User: The most distinctive feature of this site is a tryptophan on a helix of the target, a winged helix-turn-helix transcriptional regulator from Archaea. The binder is a small three-helix protein. These are the two starting sequences.
Target: MIVTKNVFFAISDPTRRAVLDLLAGGSRTAGAIAARFPRLTQPGISKHLKVLRDTKLVDVTVRAQERIYTIKPQGLAELYEWVAKYQAMWPDTLEALEHYLDARAAGEKARRKKR
Starting binder: ETVVERALRIISRVKREARERGESLEEARERFGRAAERIAREHGNPEVADLMAIVWRLEPVILAALQ

The two are predicted to dock like this:
Amino acid sequence: MIVTKNVFFAISDPTRRAVLDLLAGGSRTAGAIAARFPRLTQPGISKHLKVLRDTKLVDVTVRAQERIYTIKPQGLAELYEWVAKYQAMWPDTLEALEHYLDARAAGEKARRKKR
Amino acid sequence: ETVVERALRIISRVKREARERGESLEEARERFGRAAERIAREHGNPEVADLMAIVWRLEPVILAALQ
């Protein structure tokens, strides 16, 4: 799916994921975002923000001549559409992943008892 | 509970248990990613590993969508 591939591209970069993690704590100005990535140039951070905006994962508003970035969940629409195509097949696999986690937790508890 | 919500709950659990063990989130992501790829392949649903990787990366956006 073309939109899903665009979202995959957007989140393939660790800087863009770090920006999303930062915005999870609330909206921030472009300056506040840039301050968290001092090794990037201004054009470099602006390019990352444009990718996130173009894929609809963040939104930008202008207030008092500042750009304010906010997470925009509407960019998830194509992910949900992709999931819907396979939804009947996936619950058993998700259950198997949960059983894997249960087995790890049980093994860790048993190792602690043997100490 | 939707498939995306269940995937998010699994990811949150992996992260919580990694912290309890003193495992970094990057180590946990790589370890769980390998397990998810193996299990998804064994069940004939390799795309589930892609779902888990996507949900790991989009957690902040998905959580915002659920508010």
What does the binder place around that tryptophan?

Reply: The tryptophan is the target's Trp90, and the binder surrounds it with Val3 from helix 1, Asn45 from the loop before helix 3, and Glu47, Val48 and Leu51 from helix 3. Farther along helix 3, Ile54, Leu58 and Val61 lie against a greasy stretch of the target that includes Phe8, Ile11, Leu20 and Leu76. Helix 1 adds charge pairs, with Arg6 and Arg9 facing the target's Glu98 and Arg13 facing its Asp102. All of this is modelled: no binder discussed here has been made or tested, and both the structures and the effects on binding are computed. The starting binder is the first reference, and each variant is compared with the best design so far.

User: Take Asn45→Gln in the loop together with Leu51→Phe on helix 3. What happens?

Reply: The variant is far inferior by the score, so the reference stays as it is. Asn45 hydrogen-bonds through its side chain to the backbone of the target's Met89, bonds to Thr93 as well, and rests on Trp90. Leu51 lies against the target's Trp82 and Trp90. With both edits the model no longer places the binder confidently, so the new contacts can't be read. One possible reason is bulk, since both new side chains are larger, but the pair doesn't show which edit does the harm.

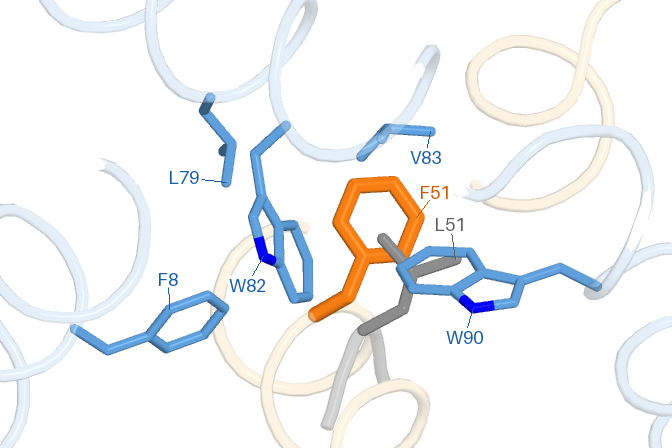
Leu51→Phe in close-up, with the old side chain in gray, the new one in orange and the target's Phe8, Leu79, Trp82, Val83 and Trp90 in blue. Here and below, any dashes link polar atoms that lie close in one sampled model; the text follows the consensus of the predictions, so the two can differ.

User: Next, His43→Asn on helix 2 and Leu58→Val on helix 3?

Reply: This one is predicted to bind much more weakly, and neither edit is kept. In the reference, His43 touches the target's Thr93 and Ala96, while Leu58 sits against Ile11 and Leu57. The variant's placement is too uncertain to say what replaces those contacts. Valine is shorter than leucine and may fill the space beside Ile11 less well, though the asparagine could equally be at fault.

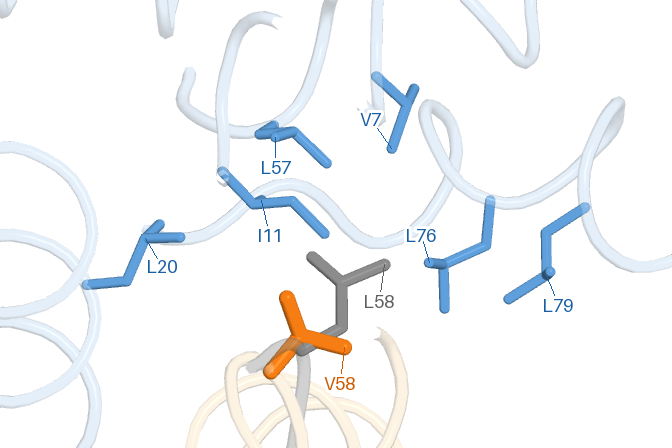
Leu58→Val in close-up, laid onto the earlier design's pose, near the target's Val7, Ile11, Leu20, Leu57, Leu76 and Leu79.

User: What about two neighbors on helix 3, Val48→Leu and Leu51→Ala?

Reply: The modelled interface deteriorates badly, and the reference is unchanged. Val48 touches the target's Trp90 and Thr93, and Leu51 covers Trp82 and Trp90. No trustworthy arrangement comes out for the double variant. Alanine is much smaller than leucine, so lost cover over the two tryptophans is a plausible cause, but the edit at Val48 can't be cleared.

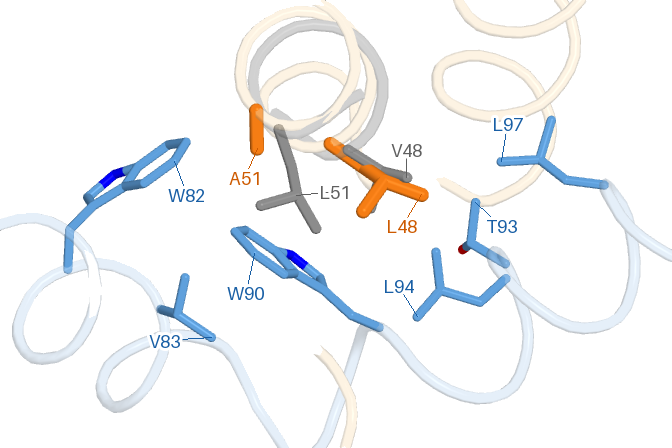
Val48→Leu and Leu51→Ala in close-up, laid onto the earlier design's pose, near the target's Trp82, Val83, Trp90, Thr93, Leu94 and Leu97.

User: And Arg31→Lys on helix 2 with Ile62→Leu near the end of helix 3?

Reply: The variant is superior by the score, and both edits are carried into the new reference. Arg31 had been lying against the target's Arg104, a residue of the same charge; Lys31 has only a marginal contact, with Tyr100. Leu62 keeps Ile62's contact with the target's Leu76 and adds Leu79. Nearby, Leu58 gains Val7 and Val61 gains Leu57, while Glu47 loses Trp82. The added nonpolar contact is a likely help, but the two edits aren't separated.

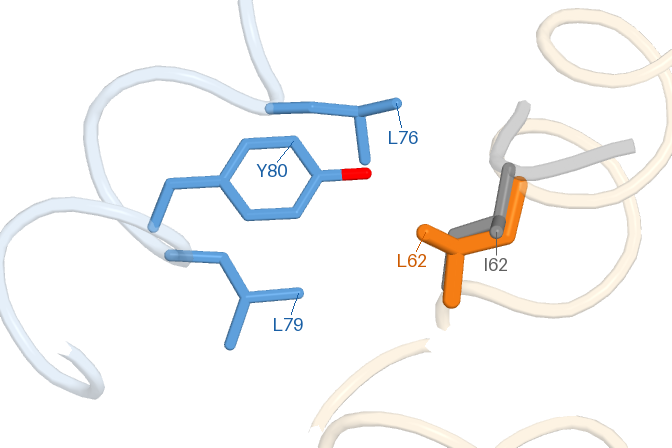
Ile62→Leu in close-up, with the target's Leu76, Leu79 and Tyr80.

User: From that reference, Ile10→Thr on helix 1 and Asn45→Tyr in the loop?

Reply: It is predicted to bind far more weakly, so both edits are dropped. Ile10 lies against the target's Leu94 and Glu98, and Asn45 still holds Met89's backbone and Thr93. The model can't settle on a position for this binder. Tyrosine has no side-chain amide like asparagine's, which may cost the loop its bonds; threonine, more polar than isoleucine, may also suit Leu94 less.

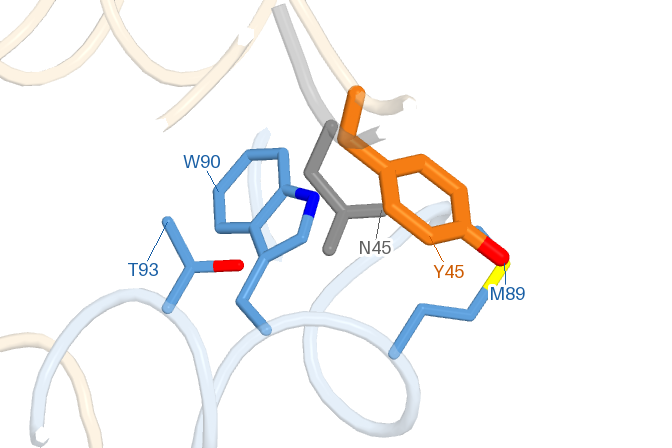
Asn45→Tyr in close-up, laid onto the earlier design's pose, near the target's Met89, Trp90 and Thr93.

User: Now Val3→Ala at the start of helix 1, with Val48→Pro on helix 3?

Reply: By the score this variant is much inferior, and the reference stands. Val3 reaches the target's Val83, Gln87, Trp90 and Leu94, while Val48 touches Trp90 and Thr93. The prediction gives no dependable view of either new residue. Alanine offers less nonpolar surface than valine, which could thin the packing around Trp90, but the proline came in at the same time.

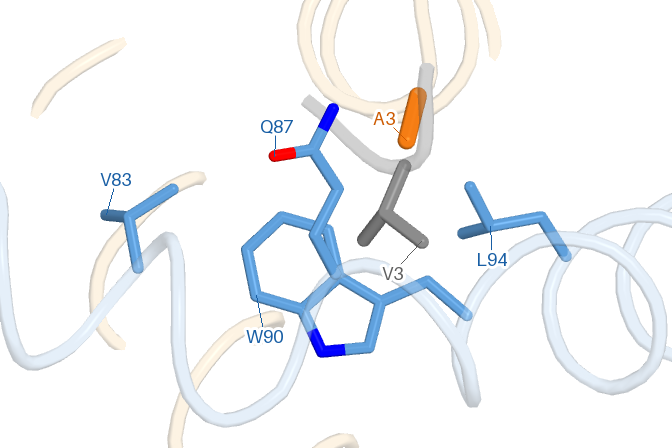
Val3→Ala in close-up, with the target's Val83, Gln87, Trp90 and Leu94.

User: How does Arg21→Asp on helix 1 fare alongside Asn45→Asp?

Reply: The modelled interface worsens sharply, and neither edit is adopted. Arg21 pairs with the target's Glu108, although Arg104, of like charge, is also close. Asn45 makes its usual bonds to Met89's backbone and Thr93. The variant's pose is unreliable. Aspartate at 21 would put a negative charge near Glu108, a probable handicap, yet the loop edit may matter as much.

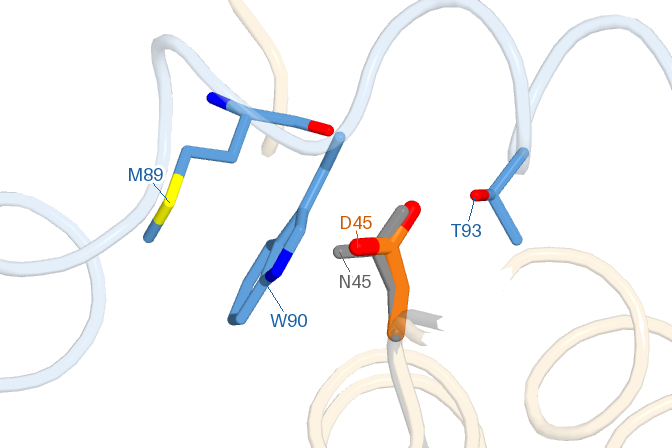
Asn45→Asp in close-up, laid onto the earlier design's pose, near the target's Met89, Trp90 and Thr93.

User: Consider a single edit at the start of helix 3, Glu47→Pro.

Reply: The modelled interface improves, and Pro47 joins the reference. Glu47 touched only the target's Trp90; Pro47 touches Trp82, Tyr86 and Trp90. Asn45 also gains a contact with Met89. There are small losses elsewhere: Val3 leaves Leu94, Arg6 leaves Glu95 and His43 leaves Ala96. An uncharged, nonpolar ring probably suits this aromatic cluster better than a carboxylate does, and here the edit stands alone, so the gain is its own.

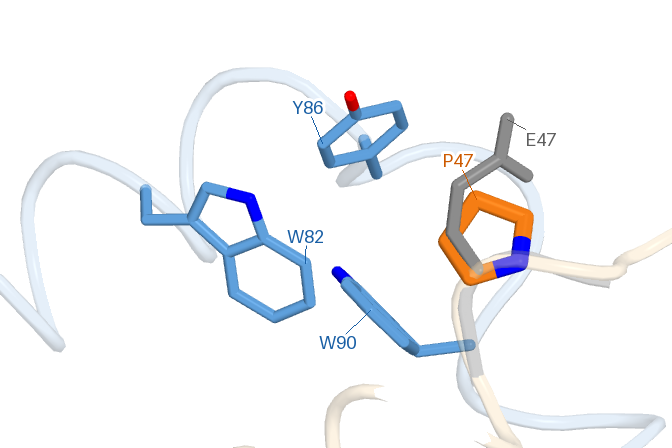
Glu47→Pro in close-up, with the target's Trp82, Tyr86 and Trp90.

User: With Pro47 in place, what do Val3→Leu and Lys31→Trp do together?

Reply: The pair is inferior by the score, and the reference keeps Val3 and Lys31. Both new residues actually touch more of the target. Leu3 adds Gln87 and Pro91 to Val83 and Trp90, and Trp31 lies on Tyr100, Leu101 and Arg104, where Lys31 merely sat near Arg104's like charge. Arg21 loses its salt bridge with Glu108, which may be part of the cost, but the contacts don't fully account for the result.

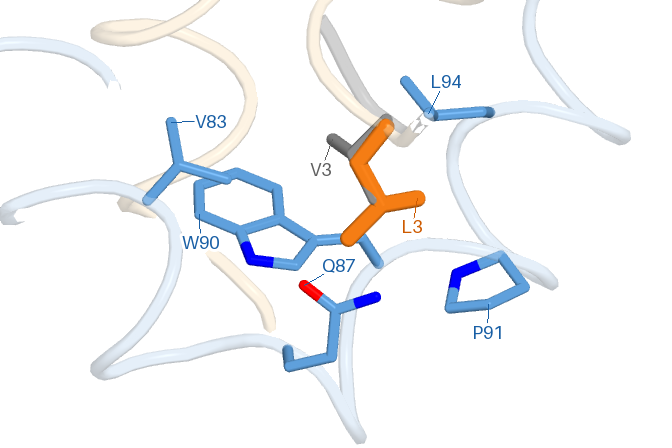
Val3→Leu in close-up, with the target's Val83, Gln87, Trp90, Pro91 and Leu94.

User: Leu51→Phe again, this time by itself?

Reply: It is predicted to bind much more weakly, so Leu51 stays. Leu51 still rests on the target's Trp82 and Trp90, and once more the model finds no firm placement with phenylalanine there. Because nothing else changes, this loss belongs to the edit. Phenylalanine is also nonpolar, so the likelier problem is its greater size.

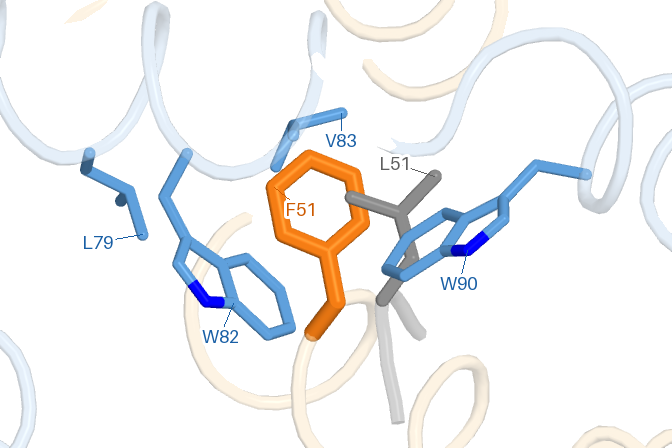
Leu51→Phe in close-up, with the target's Leu79, Trp82, Val83 and Trp90.

User: Then Glu17→Gly on helix 1 and Val48→Glu on helix 3?

Reply: The variant ranks far below the reference, which doesn't change. Glu17 has only a glancing contact with the target's Ala105, whereas Val48 lies against Trp90 and Thr93. The new pose isn't clear enough to interpret. A charge set against Trp90 is the more obvious suspect, but glycine can loosen a helix, so the blame remains shared.

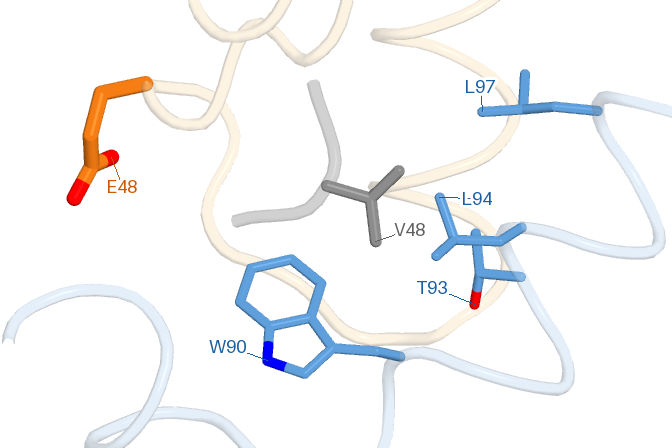
Val48→Glu in close-up, laid onto the earlier design's pose, near the target's Trp90, Thr93, Leu94 and Leu97.

User: Two more on helix 3: Met52→Glu and Val61→Thr?

Reply: The modelled interface deteriorates greatly, and both edits are left out. Met52 touches the target's Leu97, and Val61 sits among Leu20, Leu57, Ile71 and Leu76. What the new side chains do is unresolved. Each edit brings polarity to a nonpolar contact, which probably counts against the pair, but their separate shares are unknown.

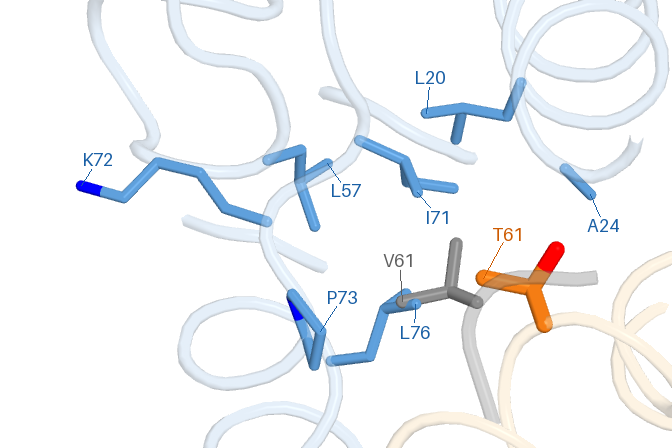
Val61→Thr in close-up, with the target's Leu20, Ala24, Leu57, Ile71, Lys72, Pro73 and Leu76.

User: What if Val3→Leu is made alone?

Reply: It is far inferior by the score, and Val3 remains. Leu3 again touches the target's Val83, Gln87, Trp90 and Pro91, more than Val3 does, while Val4 nearby loses Leu79. That small loss hardly explains so large a drop. The edit is harmful on its own in the prediction, and the contacts don't show why.

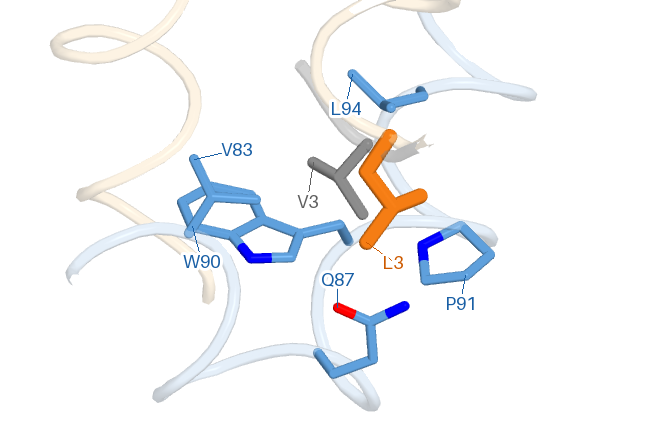
Val3→Leu in close-up, with the target's Val83, Gln87, Trp90, Pro91 and Leu94.

User: And Arg21→Met with Leu51→Val?

Reply: This variant is predicted to bind much more weakly, and the reference holds. Met21 still touches the target's Glu108 but can't form Arg21's salt bridge. Val51 keeps Trp90 and picks up Phe8, but loses Trp82. Pro47 also comes away from Trp90, and Val4 from Leu79, while Ile54 gains Ile11. The lost charge pair and the shorter side chain could both contribute.

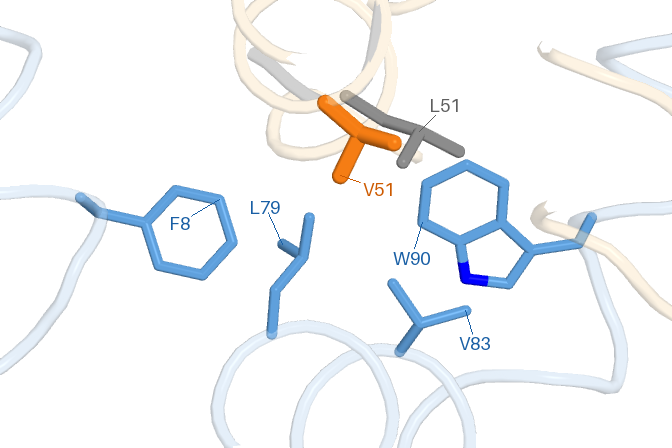
Leu51→Val in close-up, with the old binder laid onto the new pose, near the target's Phe8, Leu79, Val83 and Trp90.

User: Ile10→Arg on helix 1 and Ile54→Phe on helix 3?

Reply: The modelled interface is much worse, so neither edit enters the reference. Ile10 lies on the target's Leu94 and Glu98, and Ile54 on Phe8 and Trp82. The predicted placement is again not to be trusted. An arginine might have been expected to welcome Glu98, but its charge suits Leu94 poorly, and the bulkier phenylalanine may add trouble of its own.

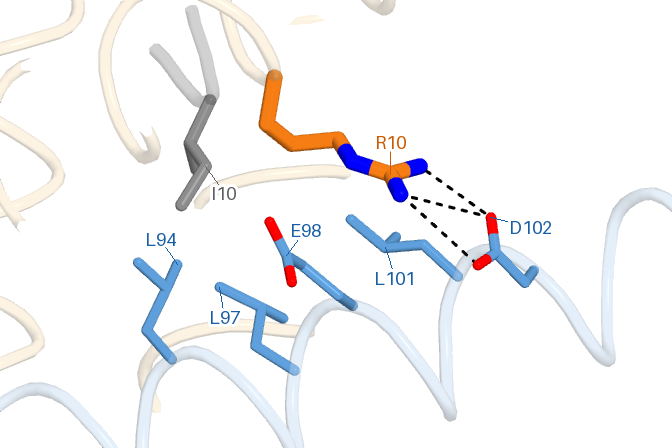
Ile10→Arg in close-up, with the target's Leu94, Leu97, Glu98, Leu101 and Asp102.

User: Ile54→Met as the only edit?

Reply: By the score it is far inferior, and Ile54 stays against the target's Phe8 and Trp82. No confident position emerges with methionine. Since methionine is nonpolar too, greasiness alone doesn't seem to be enough here; the contacts don't say what else is missing.

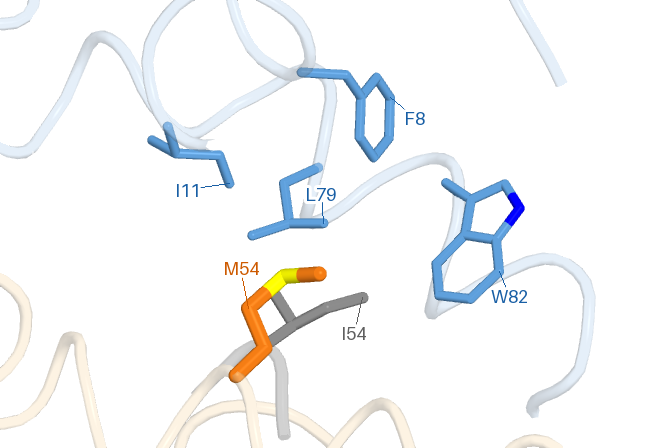
Ile54→Met in close-up, with the target's Phe8, Ile11, Leu79 and Trp82.

User: Arg21→Asp once more, now with Ala65→Arg near the end of helix 3?

Reply: The pair is predicted to bind more weakly, and the reference is unchanged. Asp21 gives up the salt bridge with the target's Glu108 and sits near that like charge instead, though it pairs with Arg112. Arg65 keeps Pro73 and adds Leu76, while Val61 loses Leu57. The repulsion from Glu108 is a reasonable suspect, but the two edits aren't separated.

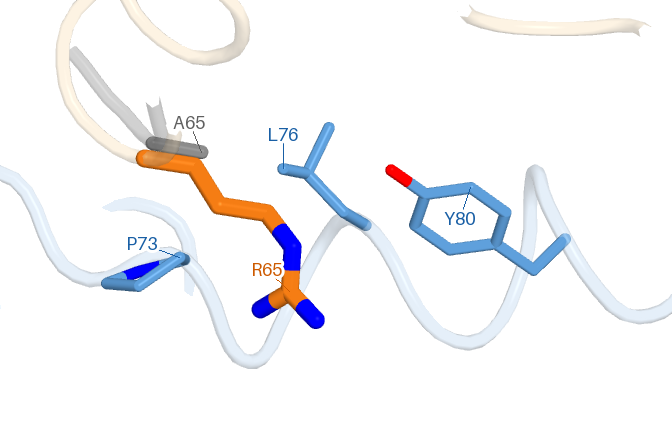
Ala65→Arg in close-up, with the target's Pro73, Leu76 and Tyr80.

User: Lys31→Trp returns, this time with Arg57→Ala on helix 3?

Reply: The variant is superior by the score, and both edits are taken up. Trp31 lies on the target's Tyr100, Leu101 and Arg104, in place of a lysine near Arg104's like charge. Ala57 keeps Arg57's contacts with Ile11 and Arg17 but no longer sets a positive charge beside Arg17. Ile54 gains Ile11, and Pro60 gains Ala24. Removing like charges probably helps, though the prediction doesn't divide the credit.

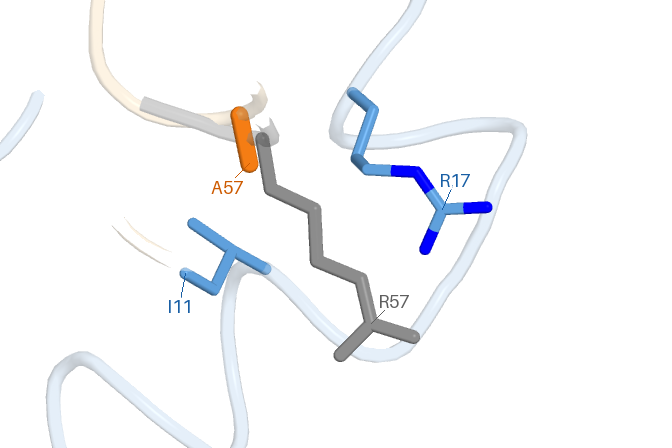
Arg57→Ala in close-up, with the target's Ile11 and Arg17.

User: Which design is the best overall, and how does it differ from the start?

Reply: It is this last one, predicted to bind far more tightly than the starting binder. It carries Arg31→Trp (by way of lysine), Glu47→Pro, Arg57→Ala and Ile62→Leu.
Final binder: ETVVERALRIISRVKREARERGESLEEAREWFGRAAERIAREHGNPPVADLMAIVWALEPVLLAALQ

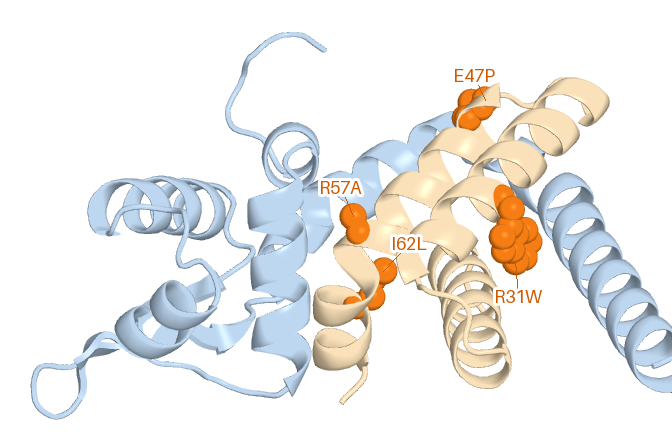
The whole final complex, with the target in pale blue, the binder in pale orange and the side chains that differ from the start as orange spheres.

User: What does this target want from a binder, then?

Reply: The predictions favor a closely fitted nonpolar face on helix 3. Leu51, against the target's Trp82 and Trp90, is the clearest case: phenylalanine fails alone, and alanine and valine fail in pairs. Ile54, near Phe8, Ile11 and Trp82, doesn't tolerate methionine, and phenylalanine fails there in a pair. Position 47 favors proline over glutamate beside the aromatic residues. Val48, Leu58 and Val61 are best left as they are, though their replacements were only tried in pairs.

On helix 1, Val3 is preferred to leucine even though leucine touches more, so added contact is no guarantee of a better prediction. Ile10 and the loop's Asn45, with its bonds to Met89's backbone and Thr93, also look worth keeping, again on paired evidence.

Charge needs matching. Arg6 and Arg9 face Glu98 and Arg13 faces Asp102, all untested by edits, while replacing Arg21, opposite Glu108, accompanies a loss every time. Near the target's Arg104 and Arg17, the best design has tryptophan and alanine instead of positive charges. What to avoid, then, is polarity in the greasy stretch, a changed size at Leu51, and like charges face to face.